# Tuning a minibinder against amidase effector protein 4

The target is amidase effector protein 4, a bacterial protein delivered by the type VI secretion system. Its binding site is a largely helical surface, bordered by loops, with aromatic, polar and charged side chains.

Target sequence: MVTFAQLWKNHPNVMGDAPLLDKAVYENQCAINMSAALIRAGVDMRTYRGTWSWQKDRPKYAIRAEELANWLAAGASRLPAKLTKYNGEEASDAFEKVDHKKGIIFFKDYYGPGMTGDHIDLYNGNRMTEVSSWFRIHAKISWSGVWSNFREAKSIWFWELP

Starting binder, 69 residues in three helices: DEELKALIKELQELEDQAEALRKELLEKYKVDEDDAKALFKKLSEPEKQKINEMKDAIERAKMAVAKAQ

Backbone model:
């Protein structure tokens, strides 16, 4: 049975891997990294029907965060996960509600300066896989109004894992 | 593209600095990383300013990478 700890230790950002695919070709690495963690942990992705990467002599990864999130939401991964969706105003409080919970997190329609789109990542109860997220999350909680970031998504989906 | 590669490298260096700062603050205040709220209540004003400057630098670097793509 795949656990959060197995996903976490296998995630490229946590392992300190160089980019798995050429960033000049695949600008959004979050889905690539999330699917790499899933594959490395032994999750069977043969039913995934979203967009796969193609780069000679490299493994194939999911490259679209929303497609990967939809596949996870359909239960096709068979992860022992409970999905909760936070939409609209509920998304602004999501980090308070998932505080100290571990799982997969998906941000839909995130809007910020120079940055739009979706993000998918692991959340260990206090941060995502990029260390700077630790600061963003807790400064936002503690110093309200100072930081823009993940609470401005249209919706947040969270798959809690043991 | 050499400009894009340089921007990505700069962003990675800023994330490394964030890790160093996180470890420094956790050790200074003897706080477990799972107890971040307790840490953030104890931070000095210079430390808060340093965190804000780091956030701004990372956001600018992310915007530069996105614009260069």

All structures and binding outcomes here are computed predictions, not measurements. Each mutant is made from the running best, initially the starting binder, and compared with it.

## K55L/K62D

Q: How is predicted binding affected by K55L/K62D?

A: Very positively. On helix 3, K55 lay against the target's W147, whereas L55 meets its F135 and R136. D62 trades a salt bridge to target E130 for one to R136. Better nonpolar packing or relief of repulsion from R136 could explain the gain. Both changes enter the running best.

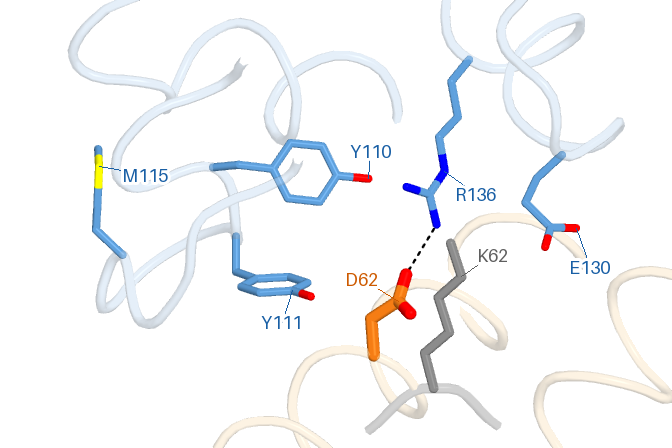
K62D near target E130 and R136, with the old side chain gray, the new one orange and target residues blue. Only one of the repeated predictions is pictured each time, with dashes for its possible hydrogen bonds; only those that persist from model to model count as bonds in the text.

## K48L/L55F

Q: Is predicted binding gained or reduced with K48L/L55F?

A: Greatly reduced. In the running best, K48 rests on target W143, and L55 on F135 and R136. The mutant cannot be placed reliably, so its contacts are unknown. Phenylalanine may be too bulky at 55, but either change could be responsible.

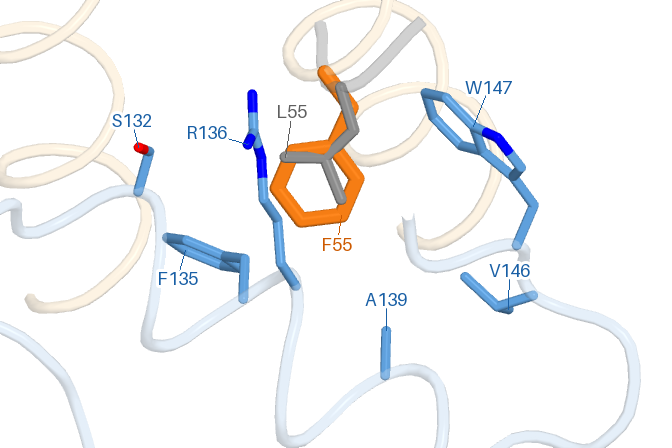
L55F beside target F135, R136 and W147.

## L21E/F40E

Q: Is the L21E/F40E mutant likely to gain or lose affinity?

A: It is predicted to lose a great deal. L21 on helix 1 touches target F135, while F40 on helix 2 nestles among target W134, F135, H138, A139 and W143. No dependable binding arrangement emerges with the glutamates, plausibly because burying charges in this aromatic patch is costly.

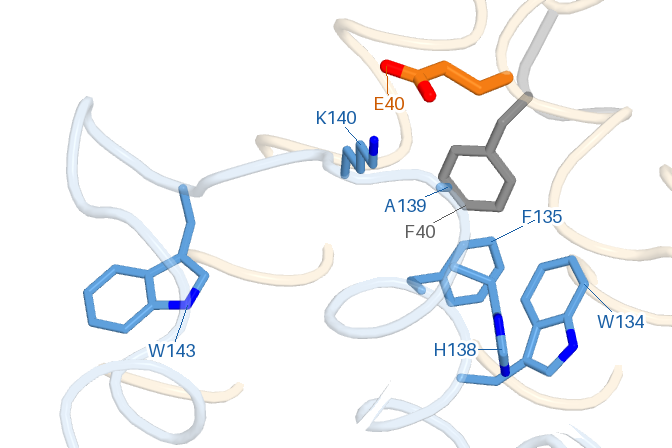
F40E with target W134, F135, H138 and W143.

## E19Y/L43Y

Q: Is the E19Y/L43Y version expected to bind better than the running best?

A: No, far more poorly. E19 on helix 1 lies against target V131, and L43, in the loop after helix 2, against target W143. With two tyrosines the binder's placement is uncertain, leaving no contacts to explain the loss.

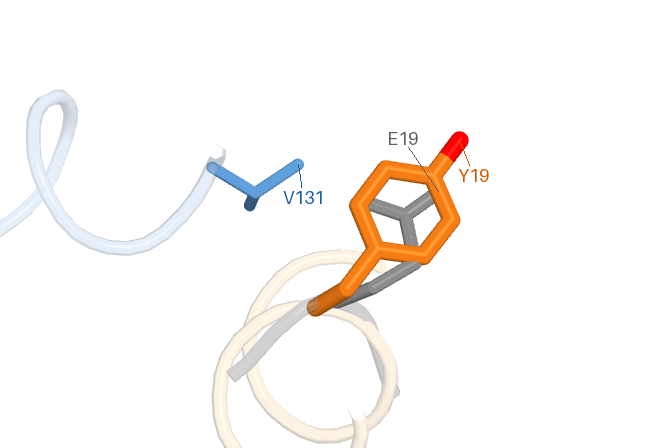
E19Y near target V131, with the mutant laid onto the earlier design's pose.

## K48M/L55W

Q: What happens to predicted affinity when K48M/L55W is introduced?

A: It falls steeply. K48's contact with target W143 and L55's with F135 and R136 give way to an unreliable model. As in K48L/L55F, an aromatic at 55 accompanies loss of the lysine at 48, so their effects cannot be separated.

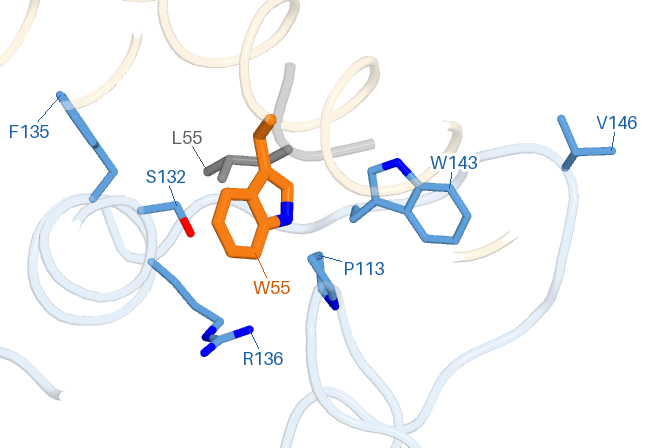
L55W among target F135, R136 and W143.

## L4H/F40W

Q: How does L4H/F40W affect modelled binding?

A: Negatively. H4 on helix 1 gains a contact with target K23. W40 hydrogen-bonds to the backbone of target H138 but loses phenylalanine's contact with W134. Binder L43 also leaves target W143, while L55 reaches W147. The larger ring may fit less well despite the added bond.

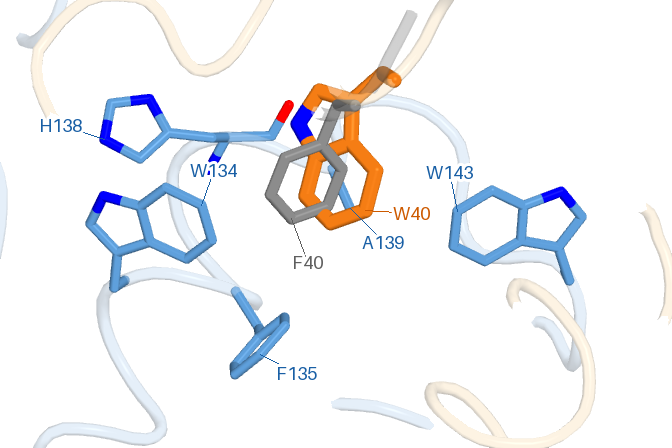
F40W with target W134, F135, H138 and W143.

## F40Y/E59D

Q: Is computed binding gained or reduced with F40Y/E59D?

A: Sharply reduced. Y40 keeps the target's H138 and A139 and adds I141, but loses W134, F135 and W143. On helix 3, D59 forms a salt bridge with target R136, which E59 only grazed. That bridge apparently cannot offset the lost aromatic packing.

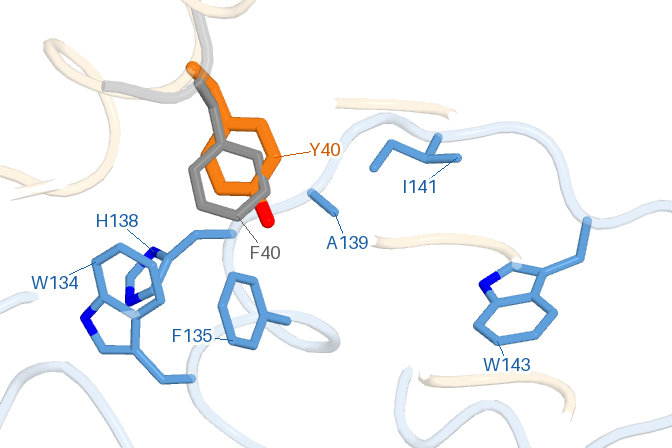
F40Y near target H138, A139 and I141.

## D56I/E59R

Q: Should we expect D56I/E59R to gain or lose affinity?

A: Expect a loss. Position 56, previously without a steady contact, now brushes target W143 and W147. R59 leaves the vicinity of target R136, perhaps repelled, to meet W147 and hydrogen-bond to V146's backbone. The binder shifts, separating its E15 from target E130 and its A18 from F135.

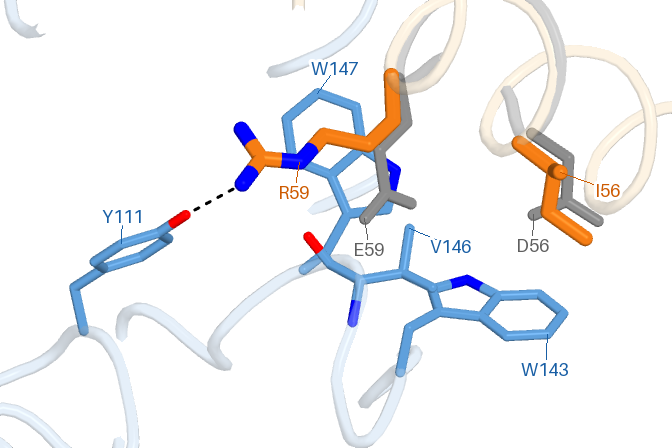
E59R and D56I near target W143, V146 and W147, with the old binder laid onto the new pose.

## L43Y/L55K

Q: Is L43Y/L55K predicted to make a better binder than the running best?

A: No, a poorer one. Y43 replaces leucine's packing against target W143 with a hydrogen bond, and K55 meets target V146 and W147 instead of F135 and R136. The whole binder sits differently, making the loss hard to trace to one contact.

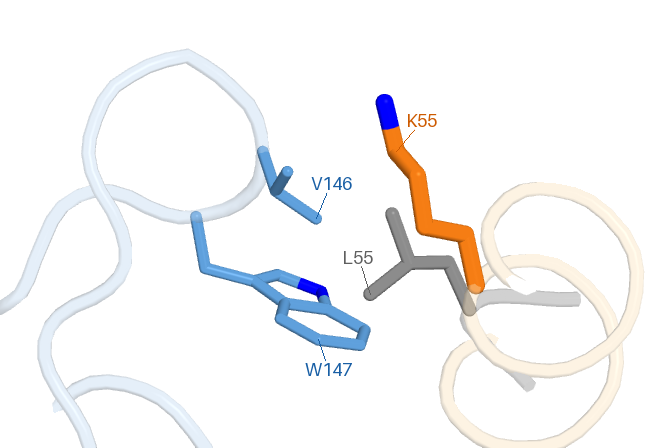
L55K beside target V146 and W147, with the old binder laid onto the new pose.

## L43A/D62K

Q: What happens to modelled affinity with L43A/D62K?

A: It rises greatly. A43 only skims target W143. K62 gives up aspartate's bridge to target R136 and regains the one to E130. Binder E59 now pairs with R136, and binder L11 and V65 reach target Y26. The smaller loop residue and restored lysine may together seat the binder better. Both changes are carried forward.

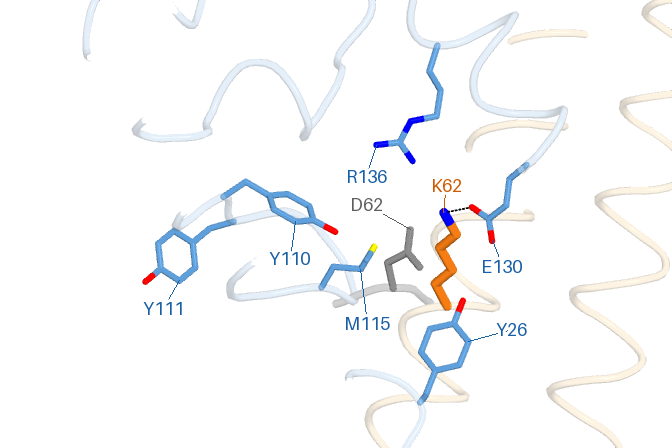
D62K with target Y26, E130 and R136.

## E15T/L21S

Q: How is computed binding affected by E15T/L21S?

A: Very negatively. On helix 1, E15 hydrogen-bonds to target S132 and the backbone of V131 and S132, while L21 covers F135. The mutant has no trustworthy placement. Threonine may be too short for those bonds, and serine too small and polar to replace leucine.

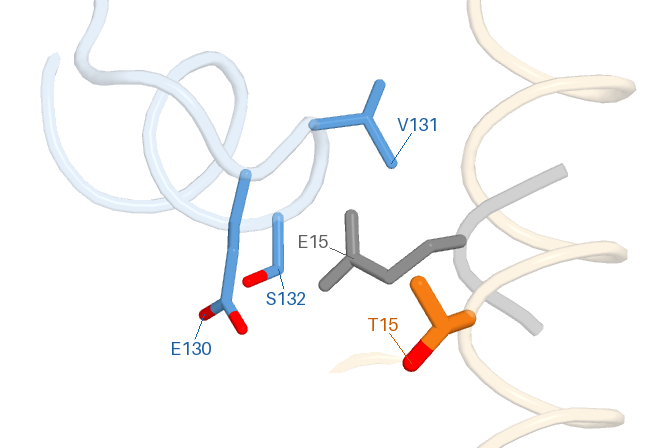
E15T beside target E130, V131 and S132.

## K41R/K62N

Q: Is modelled binding gained or reduced with K41R/K62N?

A: Much reduced. Neither residue at 41, on helix 2, makes a lasting target contact, which points toward position 62. N62 loses the bridge to target E130. Binder E59's bridge to R136 also disappears, as do the contacts of L11 and V65 with target Y26.

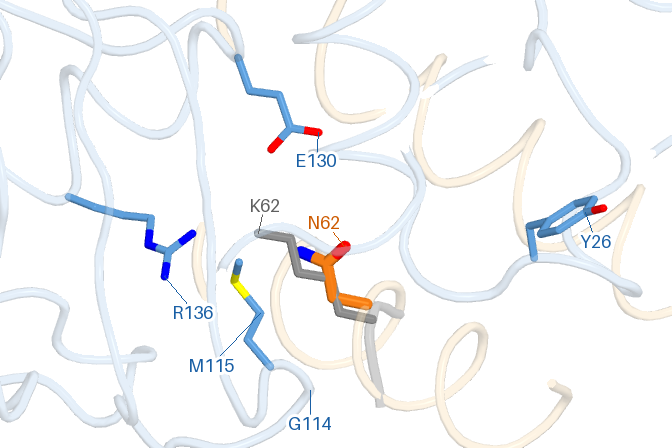
K62N near target Y26, E130 and R136.

## F40A/E59V

Q: Is F40A/E59V likely to raise or lower affinity?

A: It is predicted to lower it severely. Alanine removes the ring that fills the target's aromatic patch, and valine cannot keep the salt bridge to target R136. Either loss might explain why the model finds no convincing fit.

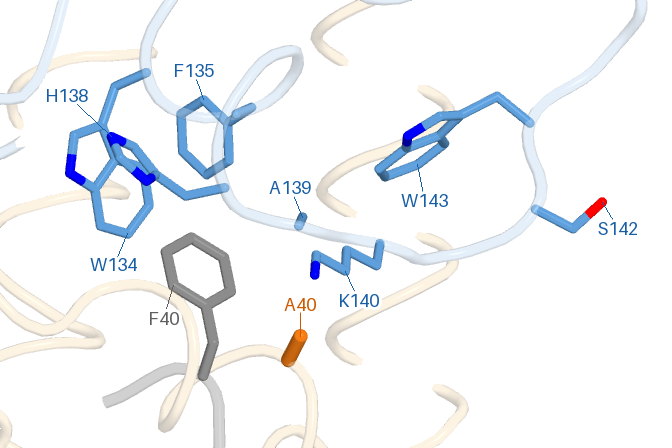
F40A with target W134, F135, H138 and W143.

## A36P/F40R

Q: Does the A36P/F40R version beat the running best in predicted binding?

A: No, it is far poorer. On helix 2, P36 retains alanine's contacts with target W134 and H138. R40 hydrogen-bonds to H138's backbone but abandons the aromatic packing and lies against target K140. Lost packing and repulsion between positive charges are plausible causes, though proline may contribute.

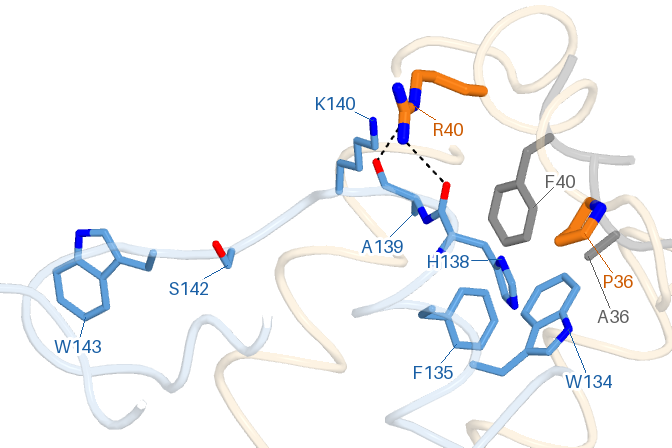
F40R and A36P near target W134, H138 and K140.

## I51W/K62Q

Q: What does introducing I51W/K62Q do to predicted affinity?

A: It drops sharply. I51 on helix 3 fits against target F135 and W143, and K62 pairs with target E130. Tryptophan may crowd the patch and glutamine lacks the charge, but the modelled complex is too uncertain to show either effect.

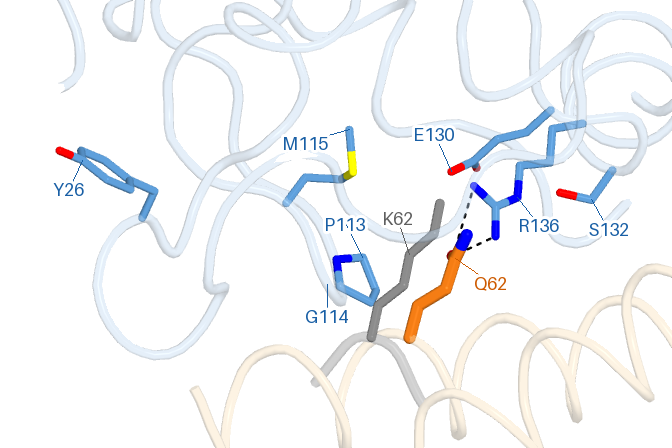
K62Q beside target Y26, E130 and R136.

## K48I/K62T

Q: How does predicted binding respond to K48I/K62T?

A: Very negatively. I48 hardly reaches target W143, where lysine rested, and T62 loses the bridge to target E130. As with K41R/K62N, binder L11 and V65 leave target Y26. New contacts near the binder's ends apparently do not compensate.

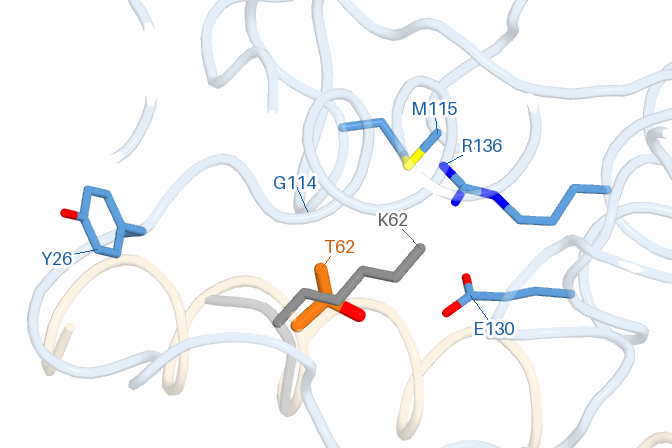
K62T with target Y26, E130 and R136.

## R22Q/V65I

Q: Is predicted binding gained or reduced with R22Q/V65I?

A: Gained. On helix 1, Q22 keeps arginine's contacts with target W134 and F135 and adds V131. On helix 3, I65 meets target Y26 as valine did. Binder E33 gains a hydrogen bond to target N126, although E15 loses one to V131. Less positive charge near target R127, or fuller packing against Y26, may help. Both changes join the running best.

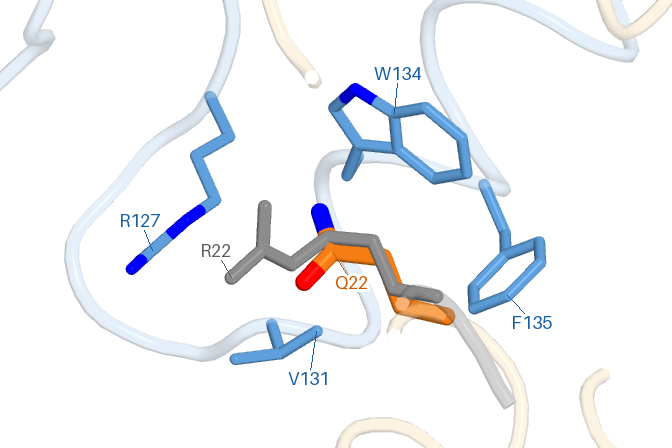
R22Q among target R127, V131, W134 and F135.

## E33Q/F40V

Q: Is the E33Q/F40V mutant likely to gain or lose affinity?

A: It is expected to lose affinity. In the loop before helix 2, Q33 keeps a backbone hydrogen bond to target W134 but loses the bond to N126 and the salt bridge to R127. V40 reaches only target H138 and A139, suggesting that valine is too small to span the patch.

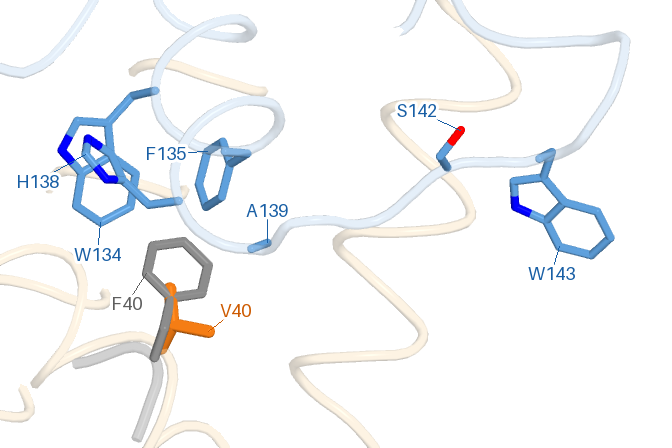
F40V with target W134, H138, A139 and W143.

## The overall best design

The best design is the R22Q/V65I mutant, which differs from the start by R22Q/L43A/K55L/V65I. It is predicted to bind far better than the start, with a confidently modelled interface.

Final sequence: DEELKALIKELQELEDQAEALQKELLEKYKVDEDDAKALFKKASEPEKQKINEMLDAIERAKMAIAKAQ

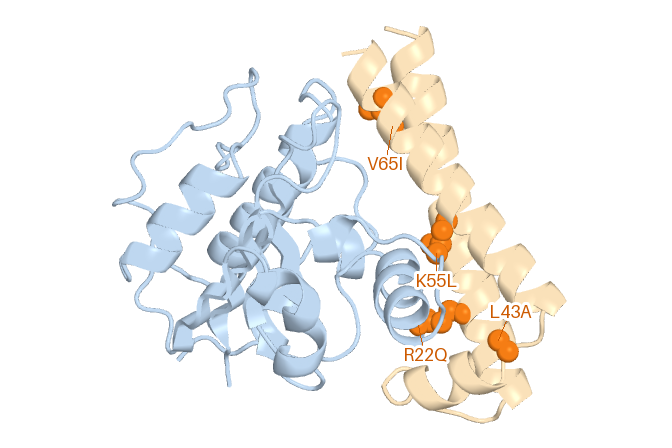
The whole final complex, with the target pale blue, the binder pale orange and side chains that differ from the start as orange spheres.

## What this target wants from a binder

The predictions favor closely fitted nonpolar cover for the target's W134, F135 and W143. Binder F40 touches all three, supported by L21, L25, L26, L39, I51, M54 and L55. Every mutant replacing F40 fares worse, although each carries a second change. The favored combination has leucine at 55, a small alanine at 43, neutral glutamine at 22, and L11 and I65 against target Y26.

Around this core, the predictions favor binder glutamates at 15, 33 and 59, facing target S132, N126 with R127, and R136 respectively. Lysine is the preferred choice at 62, with some doubt: aspartate also appears in an improved mutant, and the lysine's bridge to target E130 is not among the final design's contacts.

Because the changes come in pairs, the warnings are inferences. The predictions favor avoiding charged or polar replacements at binder positions 21 and 40, bulky aromatics at 43, 51 and 55, nonpolar replacements for K48, and neutral polar residues at 62.